Scientist: An isoleucine on a loop of our target, a bacterial aspartate dehydrogenase, sits against both chains of an antibody Fv.

The target sequence is MFGKKTVQKASYDKENQIPILKCSICNGERVAGFKNIHTGKFEEVMFIKTERDLEEFKAKYGVETIGKEY

The starting Fv is VH: EVKLLESGPGLVAPSESLSITCTISGFSLTDYAVSWIRQPPGKGLEWLGVITGKGKTYFNSLFKSRLSITRDNSKSQVFLEMDSLQTDDTAMYYCAKSIAITIIDYWGQGTSVTVSS VL: EIVMTQSPKFMSTSIGDRVNITCKATQNVKKLVTWYQQKPGQSPQALIFLANLLNTGVPARFTGSGSGTDFTLTINNVKSEDLADYFCLQGNSNPLTFGSGTKLEIK

Predicted starting complex, target first:
């Protein structure tokens, strides 16, 4: 039952990356992903069009705290 | 949803040992590091050490010889042990979750420890 | 170990003011500085990660800047609920070290 209808968990480098929501001031687009805390390199993962998209991202990766960058 | 709760003895006699338990919920100890921090009365915060998701420990060298950090993943608990307490070890003791290894995002409420005869 | 020198130690300000709080590191800590707010009787709450990334849920009037050794937390349009202690943490080098703190009072 749950395997097909549940959010499948994914992983990231929890030691060296922090979840980030990048917000474009120019067009309002939001992209969720992960920033390396040492290099600053950002890996885009998911476009966020709605609040539900953000909640899906949080659930998929098991994250609660997200940093915001514009 | 993330919570950390410290439980300690309150009062410890000089030269004795301190044991504090941090009980966590809302995250897995195998995913995120937990740090221990203390704040002596009227003083700044001092980082004591950390246990990582993989179980590796790192300590502040000032305390390394008298600290032990362990965990029980099945009980969602992290343990701080500190030996040979003196009166200047009196402080509020916190456990805290990291969002990344050296970046703390959630703190427990703290538990007060007084070292006195 | 890296010493984080924080200033001012005390600040008395009025609602609507702009406040700057600084931390200076004795060595380069890149951007690995986190800012915290601790209201009376509460545990610390994270405001800013990696020098300038706003923790989601924190009001946008809080901003952070800097890299290397000099870091600033700015509070724009101060509100009565901003009465708190503020401090930084460097996460670049063991041991992790905290700034000495700034007590913000509202007139």
């Amino acid at each position: 039952m749950f395997g097909k209808k549940t959010v499948q968990k994914a992983s990231y480098d929890k030691e060296n990356q922090i979840p980030i929501l990048k917000c474009s001031i120019c067009n309002g687009e939001r992209v969720a992903g992960f920033k390396n805390i040492h290099t600053g390199k950002f890996e885009e993962v998911m476009f966020i069009k709605t609040e539900r998209d953000l909640e899906e991202f949080k659930a998929k990766y098991g994250v609660e705290t997200i940093g915001k960058e514009y | 949803e993330v919570k950390l709760l410290e439980s300690g003895p309150g009062l410890v006699a000089p030269s004795e040992s301190l044991s504090i338990t941090c009980t966590i919920s809302g995250f897995s100890l195998t995913d995120y590091a937990v740090s221990w921090i203390r704040q002596p009365p009227g003083k700044g915060l001092e980082w004591l050490g950390v246990i990582t998701g993989k179980g590796k420990t790192y300590f502040n060298s000032l305390f390394k010889s008298r600290l032990s950090i362990t965990r029980d993943n099945s009980k969602s608990q992290v343990f701080l042990e500190m030996d040979s307490l003196q009166t200047d070890d009196t402080a509020m003791y916190y456990c805290a979750k990291s969002i990344a290894i050296t970046i703390i995002d959630y703190w427990g409420q703290g538990t007060s420890v007084t070292v006195s005869s | 170990e890296i010493v984080m020198t924080q200033s001012p130690k005390f600040m008395s300000t009025s609602i609507g003011d702009r406040v700057n709080i600084t931390c200076k590191a004795t060595q380069n800590v890149k951007k690995l500085v986190t800012w915290y707010q601790q209201k009376p009787g509460q545990s610390p709450q994270a405001l800013i990660f990696l020098a300038n990334l706003l923790n989601t849920g924190v009001p946008a009037r809080f901003t952070g800047s800097g890299s290397g050794t000099d870091f600033t937390l700015t509070i724009n349009n101060v509100k009565s609920e901003d009465l708190a202690d503020y401090f930084c943490l460097q996460g670049n080098s063991n041991p992790l070290t905290f700034g000495s703190g700034t007590k913000l009072e509202i007139k």

Numbering runs sequentially along each chain. How is that isoleucine held?

Colleague: All structures and outcomes here are computed rather than measured, with each effect coming from a comparison of predicted interfaces. The isoleucine, target I37, meets heavy-chain A100 and I103 in CDR-H3 and light-chain L32 and L50. CDR-H3 also reaches target E15, I18, P19 and T65, while CDR-L2 makes backbone hydrogen bonds with target I66 and K68.

Scientist: What does light-chain L32W/L50F do?

Colleague: It is strongly disfavored by the calculation. Both leucines, in CDR-L1 and CDR-L2, rest against target I37, and with the aromatics the Fv cannot be placed reliably. Crowding is plausible, though neither mutation can be singled out. The starting design remains the incumbent.

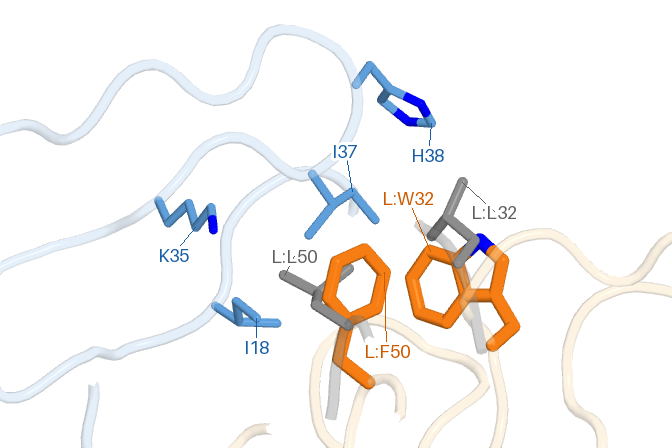
Light-chain L32W/L50F is shown by target I18, K35, I37 and H38, with old side chains gray, new ones orange and target residues blue. The close-ups each come from a single predicted structure, whose polar contacts are dashed; some don't hold up in repeat predictions, and the text doesn't count them.

Scientist: How about heavy-chain I101V with light-chain N94F?

Colleague: That variant comes out ahead in the prediction and becomes the incumbent. The smaller valine keeps the isoleucine's packing and backbone hydrogen bond with target E15. Position 94, in CDR-L3, has no lasting target contact before or after. Elsewhere, light-chain L50 picks up target I18 and K35, while light-chain F49 lets go of I18. These contacts don't reveal which mutation is responsible.

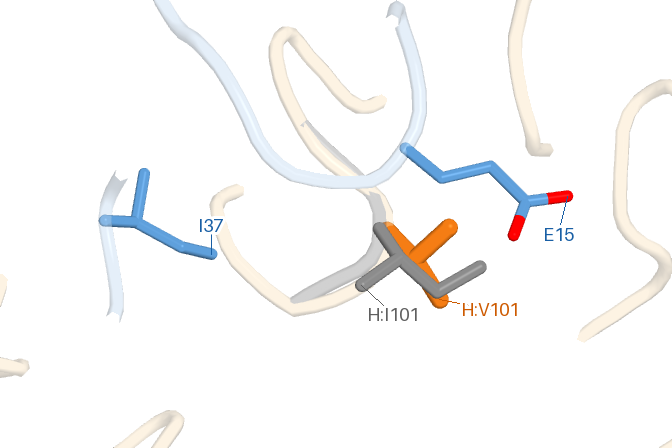
Heavy-chain I101V appears beside target E15 and I37.

Scientist: And heavy-chain D31Q with light-chain L50F?

Colleague: The predicted effect is negative, so the incumbent stays. Glutamine in CDR-H1 lies against target K14 as aspartate does, and phenylalanine keeps the leucine's partners, target I18, K35 and I37. However, heavy-chain A100 loses touch with I37. The ring may disturb that shared packing, or removing a negative charge beside K14 may cost something.

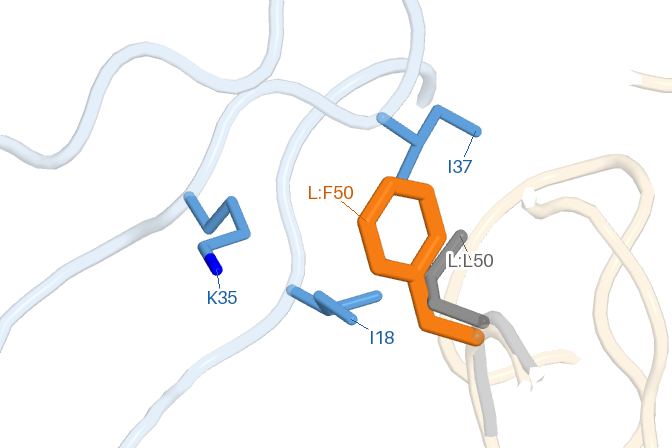
Light-chain L50F is drawn with target I18, K35 and I37.

Scientist: What happens with heavy-chain A100N and light-chain L53W?

Colleague: They come out far behind and are dropped. In the incumbent, the alanine touches target I37, and the CDR-L2 leucine lies across target I20 and E69. The variant has no dependable modelled arrangement, so I can only infer trouble from a polar amide beside I37, an oversized ring, or both.

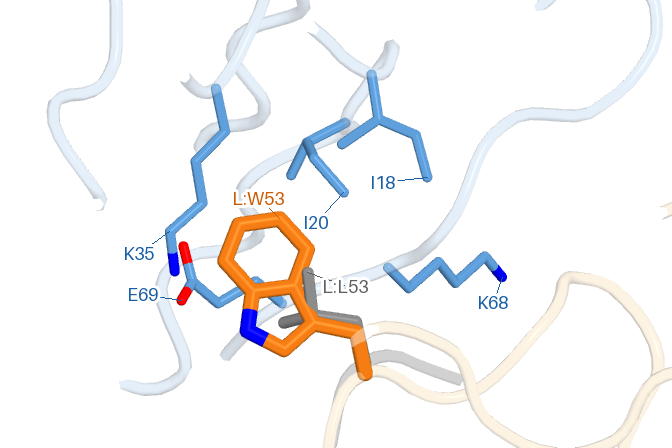
Light-chain L53W is shown among target I18, I20, K35, K68 and E69.

Scientist: In CDR-H1, what about heavy-chain D31E/Y32T?

Colleague: It is expected to hurt and isn't kept. The longer glutamate forms a salt bridge with target K14, but threonine only grazes K14 and loses the tyrosine's hydrogen bond to target Y12. Heavy-chain K97 gains a salt bridge to target E64, and the backbone bond from heavy-chain V101 moves from target E15 to K14. The new charge pairs apparently fail to offset what is lost.

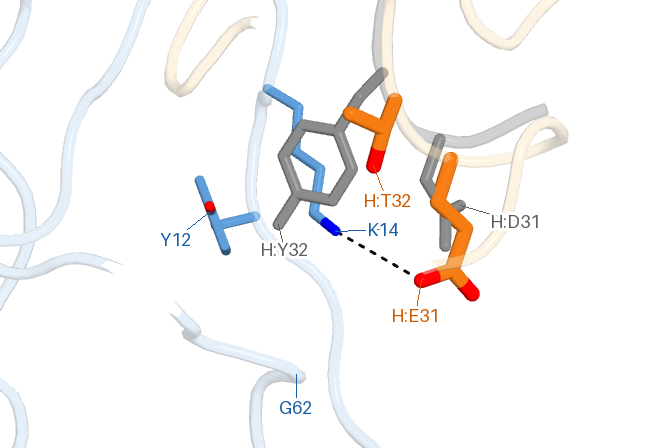
Heavy-chain D31E/Y32T appears with target Y12, K14 and G62.

Scientist: How does heavy-chain T52Y fare alongside light-chain L50I?

Colleague: The calculation disfavors it, leaving the incumbent in place. Tyrosine in CDR-H2 packs against target E15, which threonine hardly reaches. The isoleucine keeps target K35 and I37 but gives up I18. Branching closer to the backbone may suit that spot less well, though the tyrosine could also be responsible.

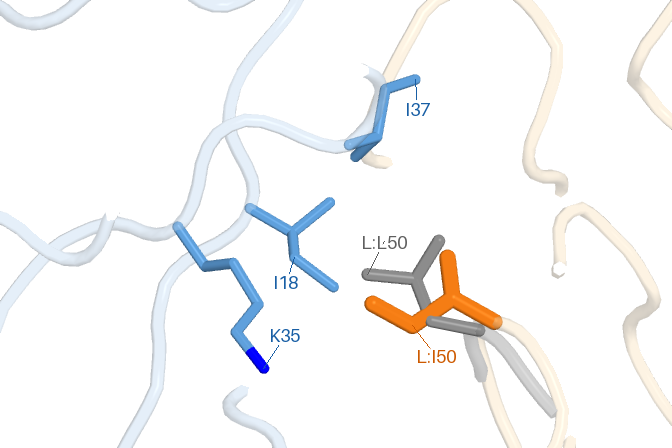
Light-chain L50I is drawn beside target I18, K35 and I37.

Scientist: Suppose we take heavy-chain A100T with light-chain L53F?

Colleague: The predicted effect is strongly negative, and neither is retained. Threonine adds target E15 to the alanine's contact with I37, and phenylalanine adds target K35 to I20 and E69. Yet heavy-chain V101 loses both its packing and its backbone bond with E15. The extra bulk may shift CDR-H3, so added contacts need not mean a better fit.

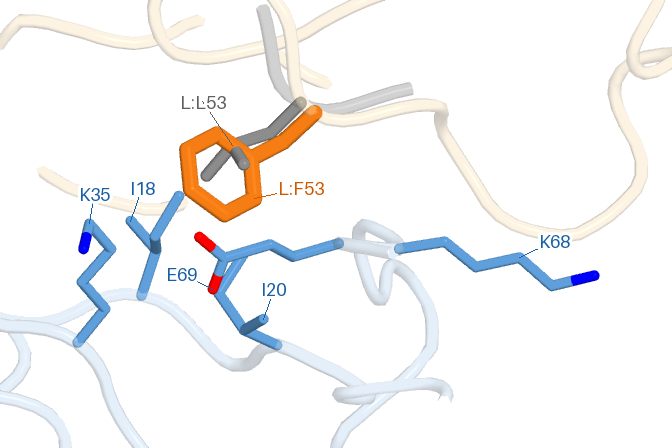
Light-chain L53F is shown near target I20, K35 and E69.

Scientist: What does light-chain F49Y do by itself?

Colleague: It comes out far behind in the prediction, so phenylalanine stays. This framework ring rests on target T65, whereas tyrosine merely brushes T65, I66 and G67. Heavy-chain D105 also loses its packing against T65. The only addition is a hydroxyl, which suggests the site lacks room or a hydrogen-bonding partner for it.

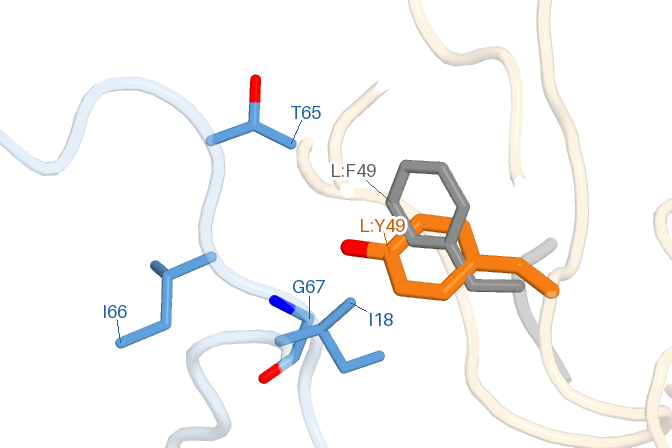
Light-chain F49Y appears with target I18, T65, I66 and G67.

Scientist: And the reversal, heavy-chain V101I?

Colleague: The prediction is essentially unchanged, and the incumbent keeps valine. Both residues pack against target E15 and make the same backbone bond, which doesn't involve the side chain. This hints that light-chain N94F contributes to the earlier gain, although no direct contact explains how.

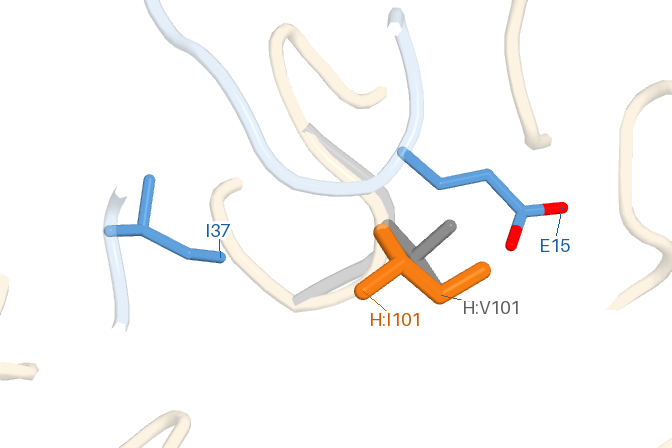
Heavy-chain V101I is drawn next to target E15 and I37.

Scientist: Staying in CDR-H3, what about heavy-chain I99L/I103V?

Colleague: It is favored by the calculation and becomes the incumbent. Leucine covers target I18, P19 and T65 just as isoleucine does, and valine still meets target I37. Since the partners are unchanged, the contacts don't explain the gain. A subtly better fit between nonpolar surfaces is possible, from either mutation or both.

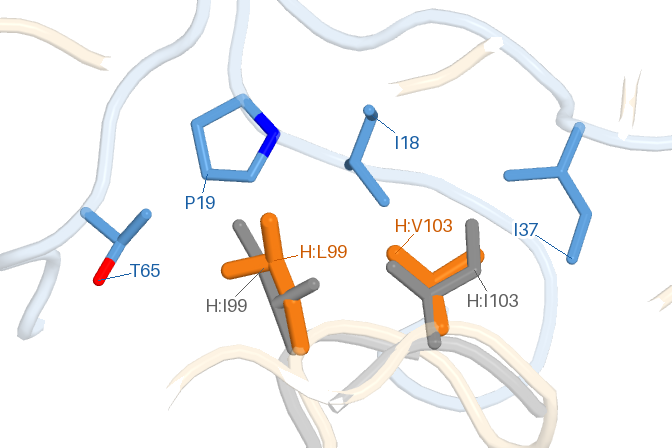
Heavy-chain I99L/I103V is shown with target I18, P19, I37 and T65.

Scientist: On that background, how does heavy-chain V101I do with light-chain K30G?

Colleague: The pair comes out behind and is set aside. Isoleucine preserves the valine's contacts with target E15, while glycine removes the lysine's faint touch on target H38. Because V101I is neutral on the earlier background, I suspect the glycine, which might loosen CDR-L1, but no variant isolates it.

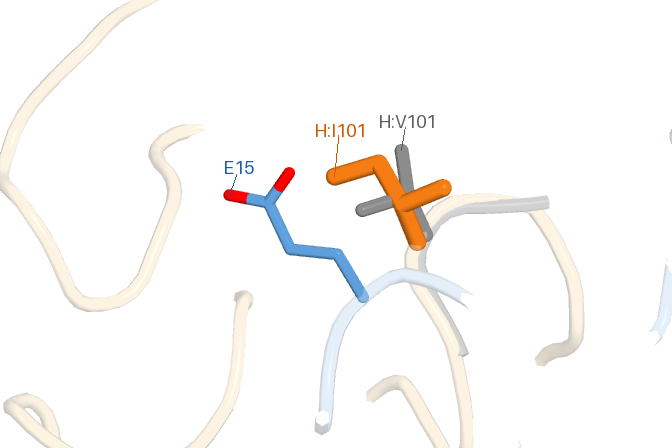
Heavy-chain V101I appears beside target E15.

Scientist: What is the effect of light-chain S93A?

Colleague: It comes out about level, so the incumbent stands. Neither serine nor alanine at this CDR-L3 position keeps contact with the target, which fits the outcome. Heavy-chain Y32 loses its hydrogen bond to the backbone of target G62, with no evident cost.

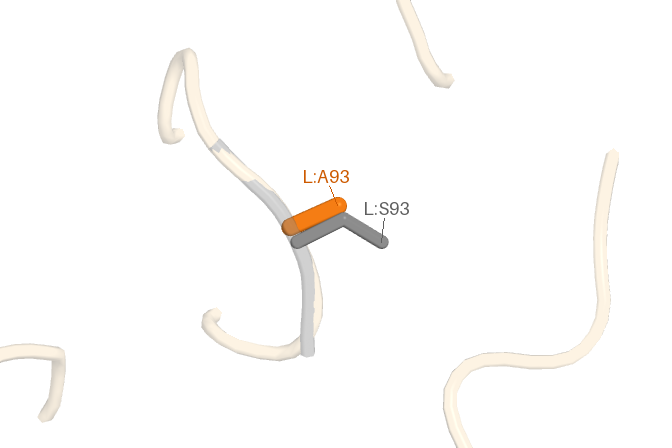
Light-chain S93A is shown with no target residue close enough to draw.

Scientist: And light-chain K30T/L50Y?

Colleague: That is expected to hurt badly and isn't carried forward. The incumbent's lysine skims target H38 and its leucine sits against target I18, K35 and I37, but the variant yields no trustworthy placement. Every variant with an aromatic at light-chain position 50 falls behind, suggesting limited space, though each carries another mutation too.

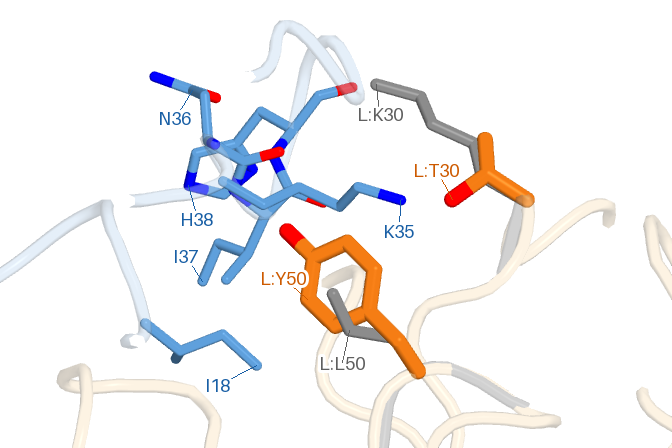
Light-chain K30T/L50Y is laid onto the earlier design's pose, near target I18, K35, I37 and H38.

Scientist: What about heavy-chain L99E?

Colleague: Its predicted effect is negative, so leucine stays. Glutamate keeps target I18 and gains a hydrogen bond to target Y12, but leaves P19 and T65. Its neighbors rearrange: heavy-chain A100 bonds to the backbone of target K14, heavy-chain V101 loses its bond to target E15, and heavy-chain V103 comes off target I37. A carboxylate seems a poor match for this largely nonpolar patch.

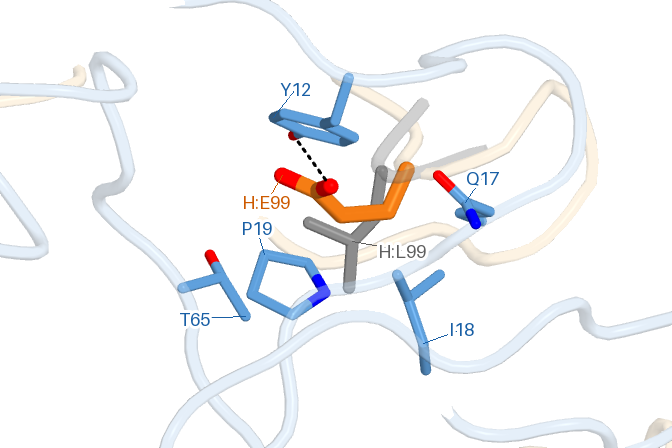
Heavy-chain L99E is drawn with target Y12, I18, P19 and T65.

Scientist: Next door, how does heavy-chain A100D fare?

Colleague: The calculation heavily disfavors it, and alanine is retained. Its methyl group lies against target I37, while aspartate leaves the complex without a convincing predicted geometry. A larger, charged group probably fits badly beside that isoleucine. The asparagine and threonine variants agree with a preference for alanine, although they include other mutations.

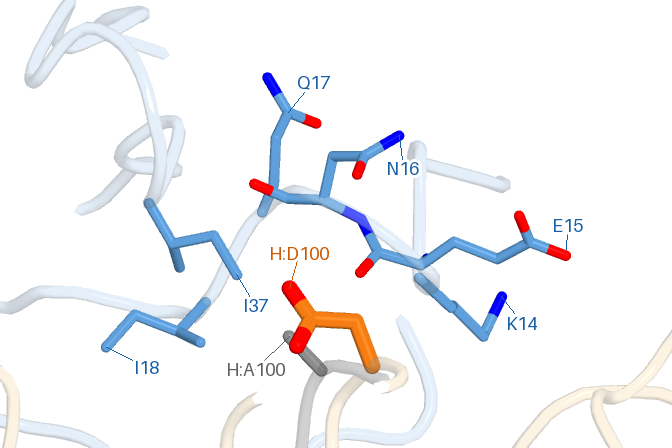
Heavy-chain A100D is overlaid on the earlier design's pose, near target E15, N16, I18 and I37.

Scientist: What does light-chain T56I do?

Colleague: It is expected to help, and this variant becomes the incumbent. Threonine in CDR-L2 touches target K68 and bonds to the backbone of target I66 through both its own backbone and its hydroxyl. Isoleucine sacrifices the hydroxyl bond, keeps the rest, and adds packing against target L21 and I66. Covering those nonpolar side chains appears to be worth more than the lost bond.

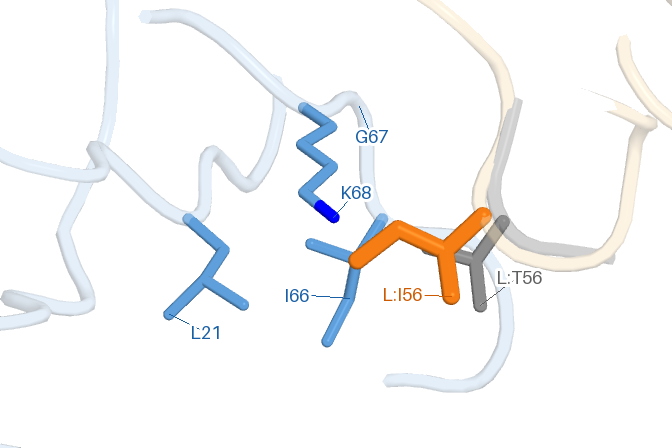
Light-chain T56I appears among target L21, I66, G67 and K68.

Scientist: Which design is best overall?

Colleague: That incumbent, with heavy-chain I99L/I101V/I103V and light-chain T56I/N94F. It comes out far ahead of the start in the prediction, and its interface is modelled with confidence.

Its sequence is VH: EVKLLESGPGLVAPSESLSITCTISGFSLTDYAVSWIRQPPGKGLEWLGVITGKGKTYFNSLFKSRLSITRDNSKSQVFLEMDSLQTDDTAMYYCAKSLAVTVIDYWGQGTSVTVSS VL: EIVMTQSPKFMSTSIGDRVNITCKATQNVKKLVTWYQQKPGQSPQALIFLANLLNIGVPARFTGSGSGTDFTLTINNVKSEDLADYFCLQGNSFPLTFGSGTKLEIK

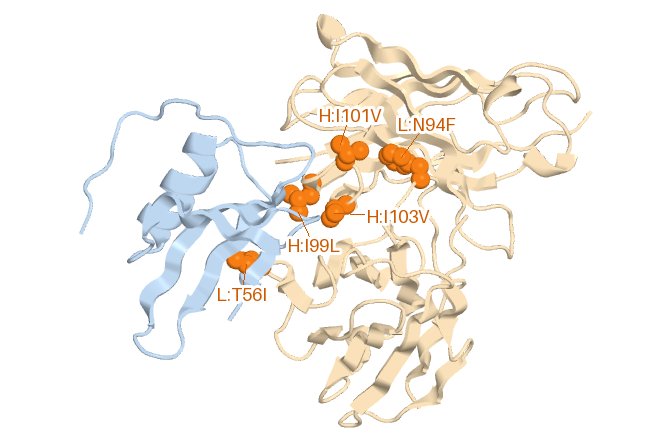
The whole final complex is shown with the target pale blue, the binder pale orange and side chains that differ from the start as orange spheres.

Scientist: So what does this target want from a binder?

Colleague: The predictions favor modest aliphatic side chains around target I37 and I18: heavy-chain L99, A100 and V103, with light-chain L32 and L50. Along target T65 to E69, they favor light-chain F49 against T65, a leucine at light-chain position 53, and light-chain I56 covering target L21 and I66. Single mutations give the clearest support for heavy-chain L99 and A100 and light-chain F49 and I56.

The favored design also keeps its polar anchors. Heavy-chain Y32 bonds to target Y12, heavy-chain D105 to target T65, and the CDR-L2 backbone to target I66 and K68. Heavy-chain position 101 pairs with the backbone of target E15 and accepts valine or isoleucine.

The calculation argues against acidic residues at heavy-chain positions 99 and 100, and against tyrosine at light-chain position 49. Less certainly, because those mutations come in pairs, it disfavors aromatics at light-chain positions 32, 50 and 53. Overall, it favors nonpolar packing that leaves the existing backbone hydrogen bonds in place.